A serine in the conserved D-S-L motif marks the binding site on this target, an acyl carrier protein from Gammaproteobacteria. In this family, that serine normally bears the phosphopantetheine arm that holds acyl chains. All structures and binding outcomes below were computed, and none came from an experiment.

Target sequence: MNYSEEIKAYICKELAPDVSPEILPNDCNLLKTGVIDSLSLVRLVAWLENEYDIPTGDLEIAPADFSSVISINEFINKHSAVMA

Starting minibinder, 94 residues: SRNRLYFFLVKDFYEILERRRIGRKQAPNIKAFRKLFEKEKRKAKDKEFAELLEDLVDDLEEFEEALEEDDDEEIDDVSDELIDVADPIIEFLA

The serine, target S38, lay beside a hydrophobic patch formed by target L31, L39, L41, V42, I61 and P63, with target D37, R43, E49 and E60 supplying charges around it. From the binder's first helix, L5, F8, L9 and F13 covered much of the patch, while D12 hydrogen-bonded to the serine. From its second helix, F33 and L36 met target V42, and N29 hydrogen-bonded to target R43.

Each trial changed the parent, meaning the best design up to that point, and was compared with it. Residues belong to the binder unless identified as the target's.

## Trial 1: R2K and L9E

R2K with L9E was predicted to be strongly deleterious. In the parent, loop residue R2 only grazed the target, whereas L9 in the first helix rested against target S38 and V42. The variant could not be placed reliably. Burying a carboxylate beside a valine is a likely cause, although the changes were not separated.

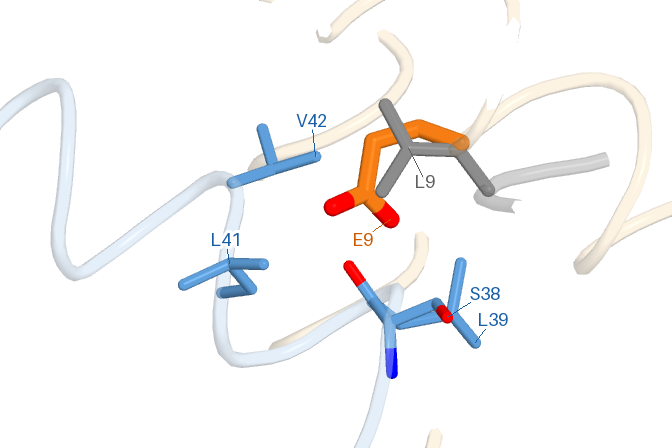
L9E beside target S38, L39, L41 and V42, with the old side chain gray, the new one orange and target residues blue. Throughout, dashed lines are the polar contacts of just the one model drawn; a bond that most other predictions lack is treated as absent in the text.

## Trial 2: L9N and F33M

The calculation disfavored L9N with F33M. L9 and F33 had converged on target S38 and V42 from different helices, with F33 also covering target L39. No dependable binding pose emerged. A polar amide and a flexible methionine probably made a poorer cover for this surface than leucine and an aromatic ring.

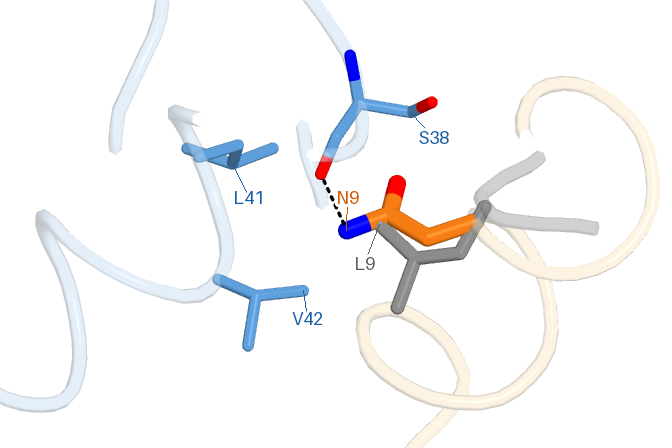
L9N with target S38, L41 and V42.

## Trial 3: F8M and L9A

Predicted binding was weaker with F8M and L9A. F8 had spanned target L31, S38, L41 and P63, but methionine kept only the proline, and A9 scarcely reached the target. Elsewhere, D12 lost its hydrogen bond to the backbone of target S38. New contacts, including a salt bridge from K39 to target E49, apparently did not make up for the thinner packing of the first helix.

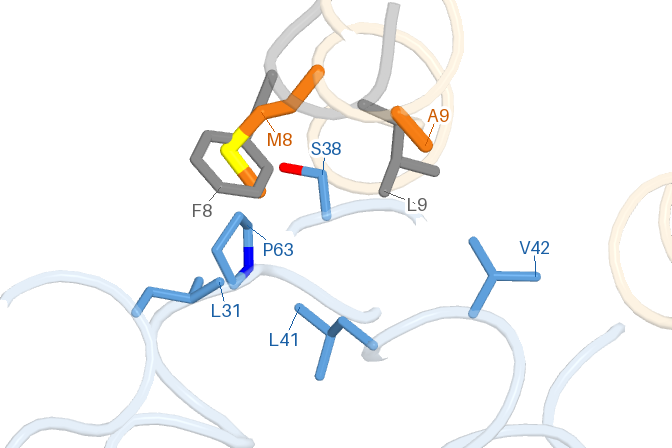
F8M and L9A among target L31, S38, L41, V42 and P63.

## Trial 4: F33S and L36A

F33S with L36A was strongly disfavored by the calculation. Both second-helix residues had lain against target V42, and F33 also against target S38 and L39. The variant had no well-defined pose, plausibly because serine and alanine were too short to cover these exposed nonpolar groups.

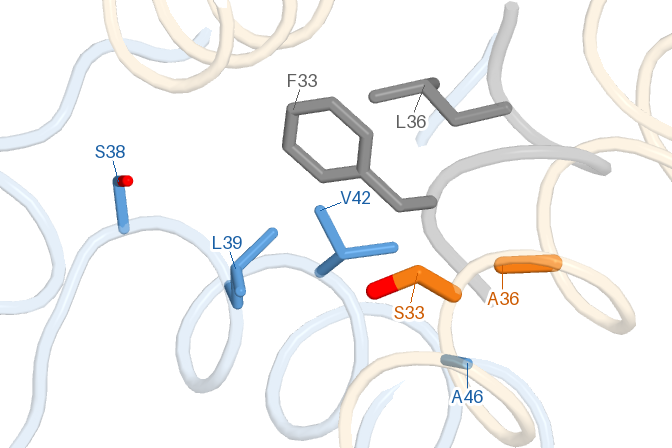
F33S and L36A facing target S38, L39, V42 and A46.

## Trial 5: S1H and L5R

S1H and L5R together made predicted binding much weaker. S1 had bonded to target E60 through its backbone, which histidine could in principle also do, while L5 sat on target I61 and P63. With no trustworthy pose to inspect, the likelier culprit is the charged arginine facing those nonpolar residues.

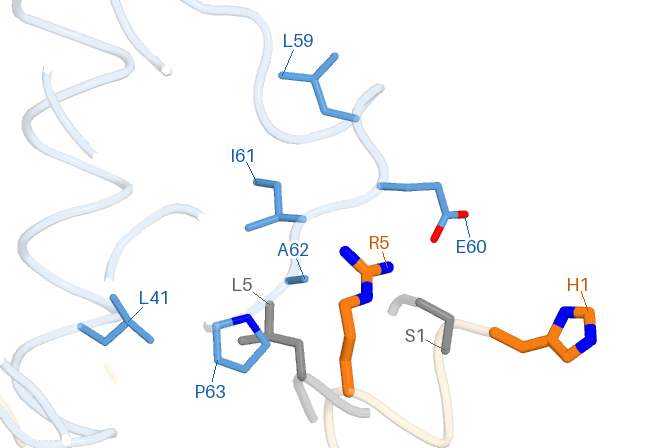
L5R and S1H near target L41, E60, I61 and P63.

## Trial 6: L5V and I16F

The pair L5V and I16F was predicted to be highly deleterious. Along the first helix, L5 had contacted target I61 and P63, and I16 target D37. The new complex was too uncertain to assign contacts. Valine may have fallen short of its partners, or phenylalanine may have crowded the aspartate.

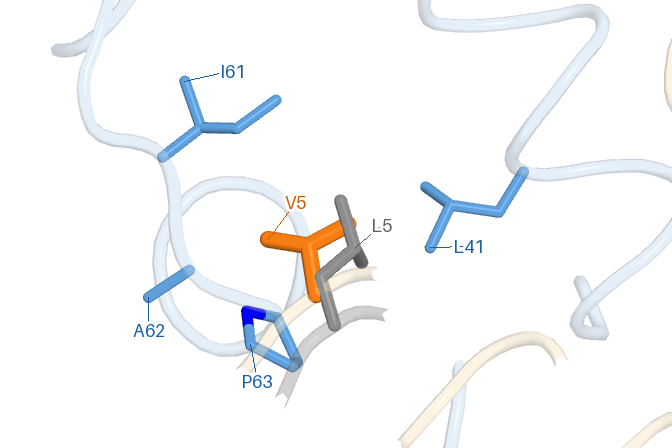
L5V opposite target L41, I61, A62 and P63.

## Trial 7: S1G and N29V

The calculation heavily disfavored S1G with N29V. N29, in the second helix, had touched target L39 and hydrogen-bonded to target R43, and the S1 backbone had bonded to target E60. No reliable pose was found. Valine's side chain cannot form hydrogen bonds, and glycine may have loosened the N-terminus, so either could have contributed.

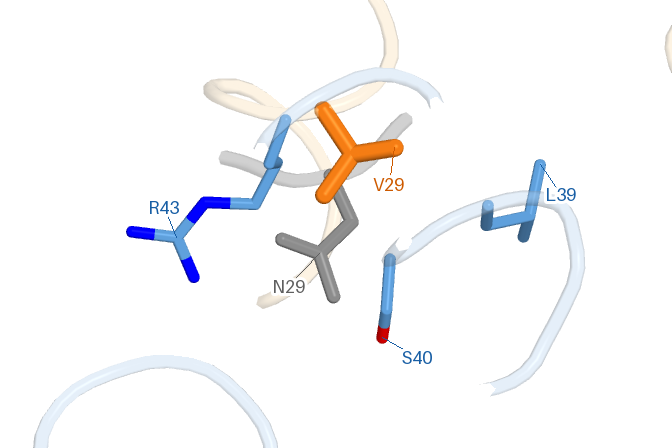
N29V next to target L39, S40 and R43.

## Trial 8: F8H and L9R

With F8H and L9R, predicted binding was far weaker. These neighbors had together covered target L31, S38, L41, V42 and P63, and the variant could not be positioned with confidence. A polar ring and a positive charge would presumably be costly to strip of water on this largely nonpolar surface.

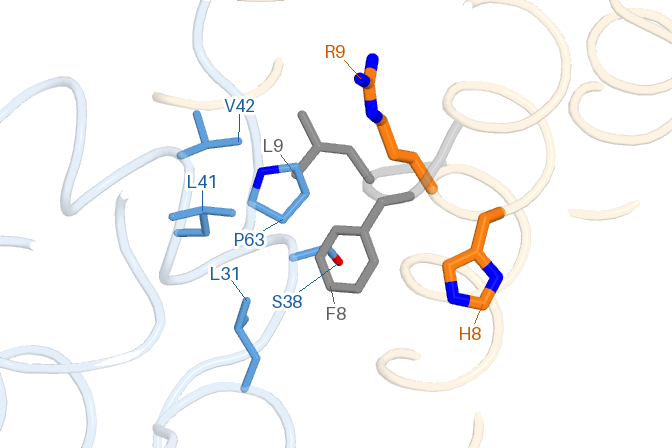
L9R and F8H laid onto the parent's pose, with target L31, S38, L41, V42 and P63.

## Trial 9: I16V and L36I

I16V with L36I was predicted to be deleterious. I16 had leaned on target D37 and L36 on target V42, but the variant's placement was uncertain. Both changes preserved hydrophobic character, and the old contacts do not readily explain the loss.

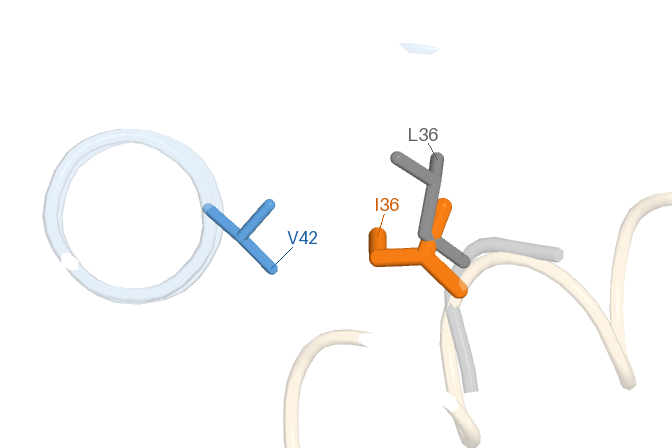
L36I beside target V42.

## Trial 10: L5F and F8W

L5F with F8W was predicted to be beneficial. F5 kept leucine's contacts with target I61 and P63 and added target L41 and A62. W8 retained target L31, S38, L41 and P63 and extended to target D37. The larger aromatic side chains seem to have filled this part of the site more completely, though neither was tested alone. Both changes were carried forward.

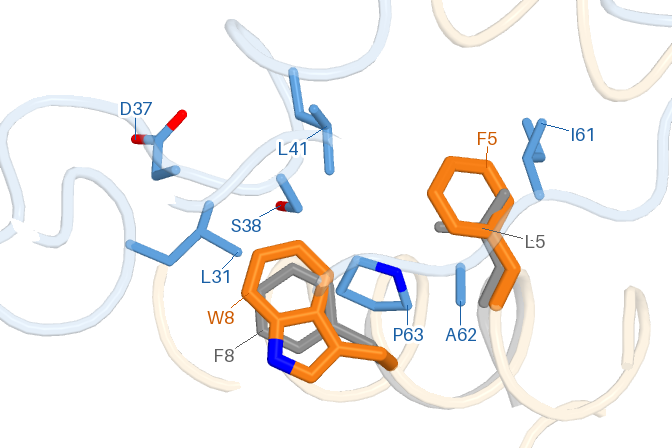
F8W and L5F among target L31, D37, S38, L41, I61, A62 and P63.

## Trial 11: D12I and N29H

Predicted binding became much weaker with D12I and N29H. D12 had hydrogen-bonded to both the backbone and the side chain of target S38, and N29 to target R43. The variant lacked a credible pose. Isoleucine offers the serine no polar partner, and histidine may not have reproduced the geometry of the asparagine.

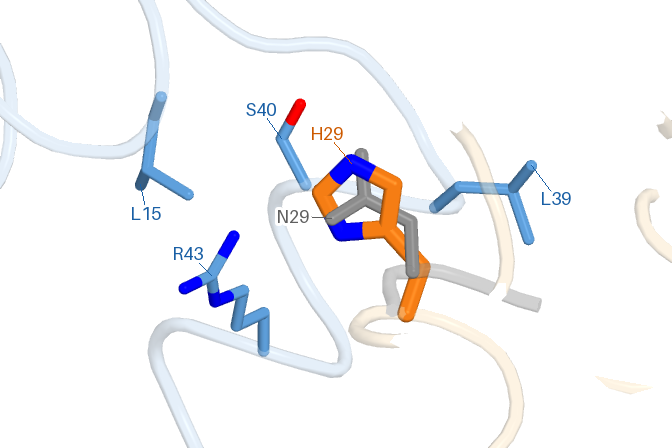
N29H near target L15, L39, S40 and R43.

## Trial 12: F5Q and L9P

F5Q with L9P was sharply disfavored by the calculation. F5 had covered target L41, I61, A62 and P63, and L9 target S38 and V42. Their replacements could not be modelled reliably on the target. Glutamine removed an aromatic surface, and proline probably distorted the first helix as well.

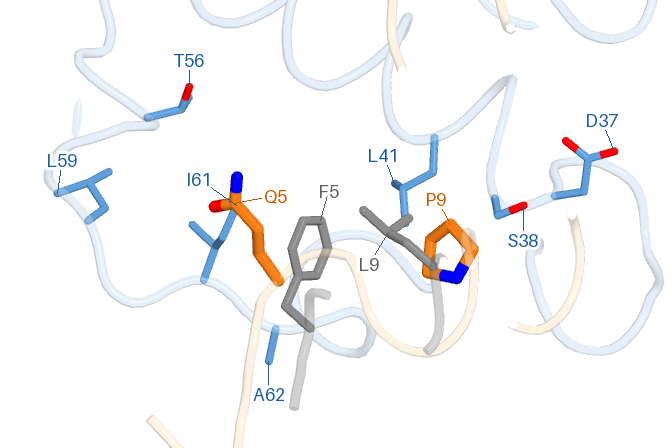
F5Q and L9P laid onto the parent's pose, with target S38, L41, I61 and A62.

## Trial 13: I30V and F33E

I30V and F33E were jointly predicted to be very deleterious. Both original residues had pressed against target L39, with F33 also reaching target S38 and V42. No convincing pose remained. Exchanging a ring for a charge at this hydrophobic spot probably mattered more than trimming the isoleucine.

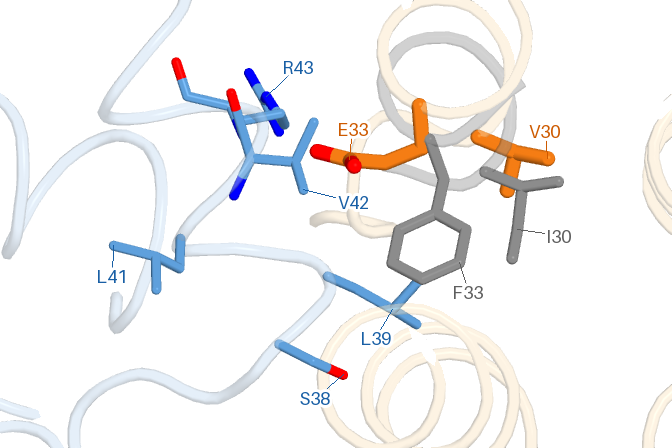
F33E and I30V laid onto the parent's pose, with target S38, L39, V42 and R43.

## Trial 14: L9T and I16T

The calculation disfavored L9T with I16T. T9 only brushed target S38 and V42, where leucine had been well seated, and T16 made no lasting contact in place of isoleucine's with target D37. I22 also lost touch with target L39. Threonine appears to have been too small or too polar at one or both positions.

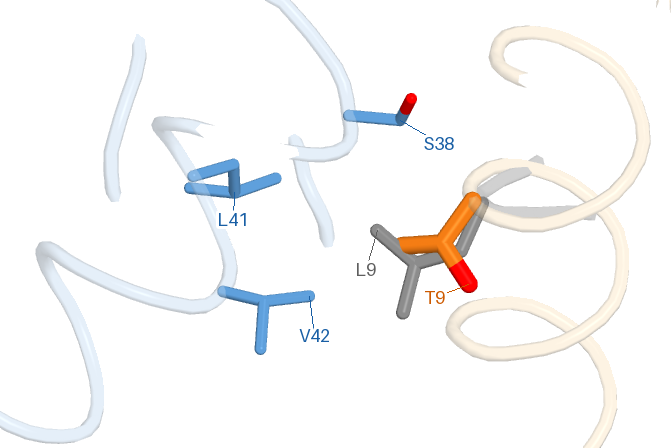
L9T facing target S38, L41 and V42.

## Trial 15: L9A and D12T

L9A with D12T gave weaker predicted binding. A9 kept just a glancing contact with target V42. T12 still lay against target S38 but lacked aspartate's hydrogen bonds, and the F13 backbone lost its bond to that serine too. F5 gained contacts with target V45 and the backbone of target I61, seemingly too little to offset the losses.

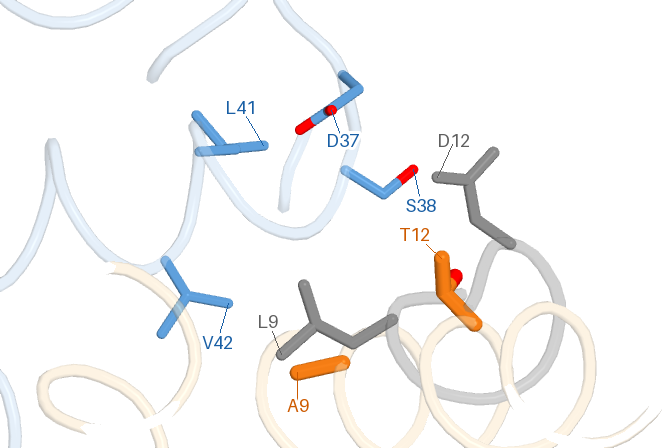
D12T and L9A with target D37, S38, L41 and V42.

## Trial 16: L36Y and K39R

L36Y with K39R gave much stronger predicted binding. In the second helix, Y36 rested on target V42 as leucine had, while R39 formed a salt bridge with target E49, which lysine had hardly reached. L9 gained target L41, and I22 let go of target L39. Arginine's long reach and broad charged group suit a carboxylate, making the bridge a plausible explanation, but tyrosine may share the credit. The variant became the parent.

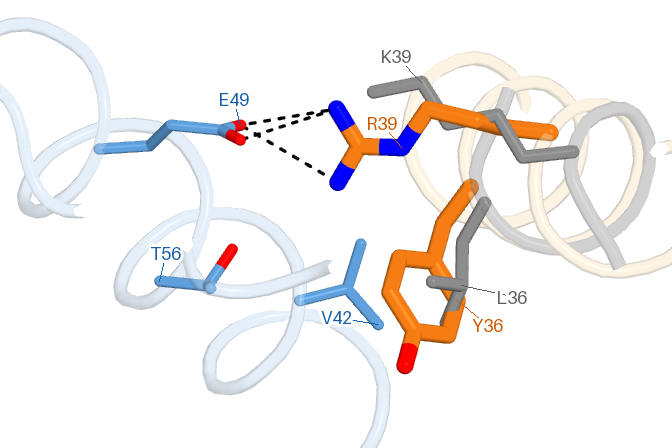
L36Y and K39R opposite target V42, E49 and T56.

## Trial 17: R2P and A32M

R2P with A32M was favored by the calculation. R2 had hydrogen-bonded to the backbone of target T56, G57 and L59, whereas P2 merely skimmed target I61. In the second helix, M32 lay against target R43, which alanine had only grazed. The added packing, or a stiffer N-terminus, may have outweighed the lost hydrogen bonds. Both changes were kept.

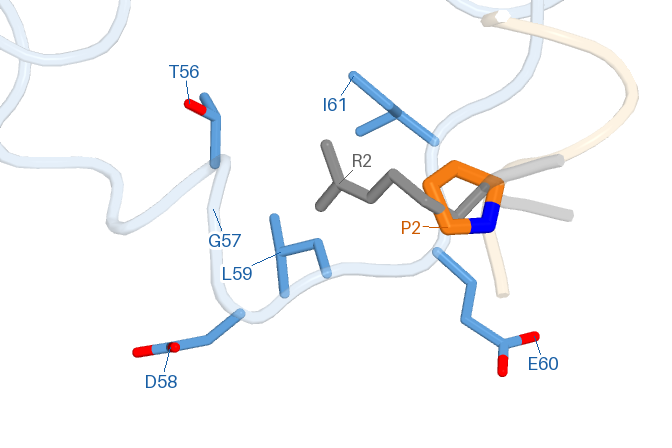
R2P alongside target T56, G57, L59, E60 and I61.

## Trial 18: D12N and R42D

D12N with R42D was predicted to be about neutral. N12 preserved the hydrogen bonds to target S38 and lay against target D37 without aspartate's like charge. Neither residue at binder position 42 held any sustained contact. This suggests that hydrogen bonding mattered more than charge at position 12. The parent was retained.

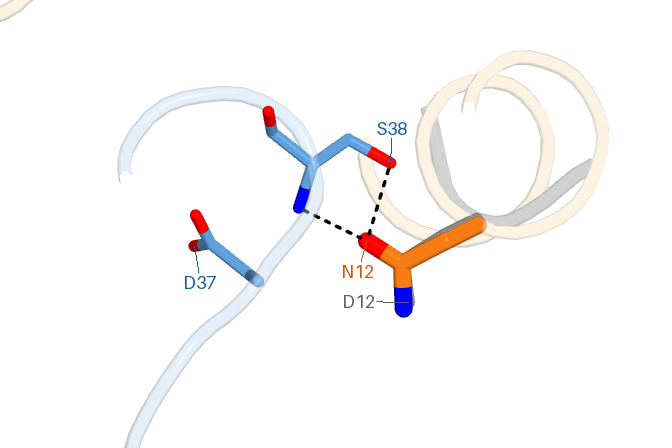
D12N beside target D37 and S38.

## The final design and the target's preferences

The best design came from trial 17 and carried R2P, L5F, F8W, A32M, L36Y and K39R. Its interface was modelled with confidence, and its predicted binding was far stronger than that of the starting design.

Final sequence: SPNRFYFWLVKDFYEILERRRIGRKQAPNIKMFRKYFEREKRKAKDKEFAELLEDLVDDLEEFEEALEEDDDEEIDDVSDELIDVADPIIEFLA

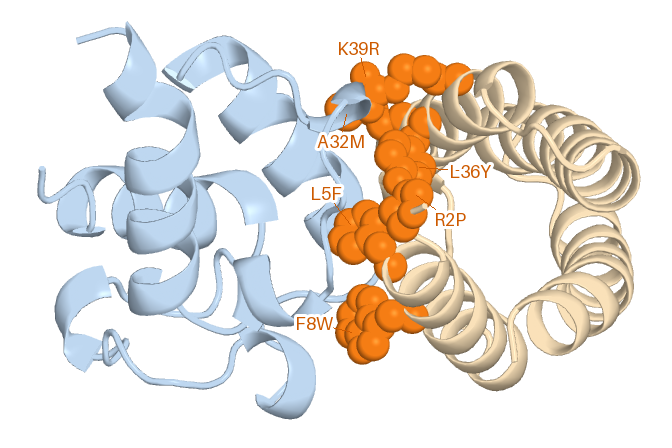
The final complex, with the target pale blue, the binder pale orange and side chains that differ from the start as orange spheres.

On the first helix, the predictions favored large aromatics at positions 5 and 8, covering target L31, L41, I61 and P63, and leucine at 9, against target S38, L41 and V42. Every variant that replaced L9 was disfavored, though each carried a second change. Position 12 was best served by aspartate or asparagine, hydrogen-bonded to target S38.

On the second helix, the favored arrangement had asparagine at 29 and methionine at 32 against target R43, phenylalanine at 33 over target L39 and V42, tyrosine at 36 on target V42, and arginine at 39 paired with target E49. Because changes came in pairs, these individual preferences are inferences. The predictions argue against putting charged, polar or smaller side chains at positions 5, 8, 9 and 33, placing proline within the first helix, or giving up the hydrogen bonds to target S38.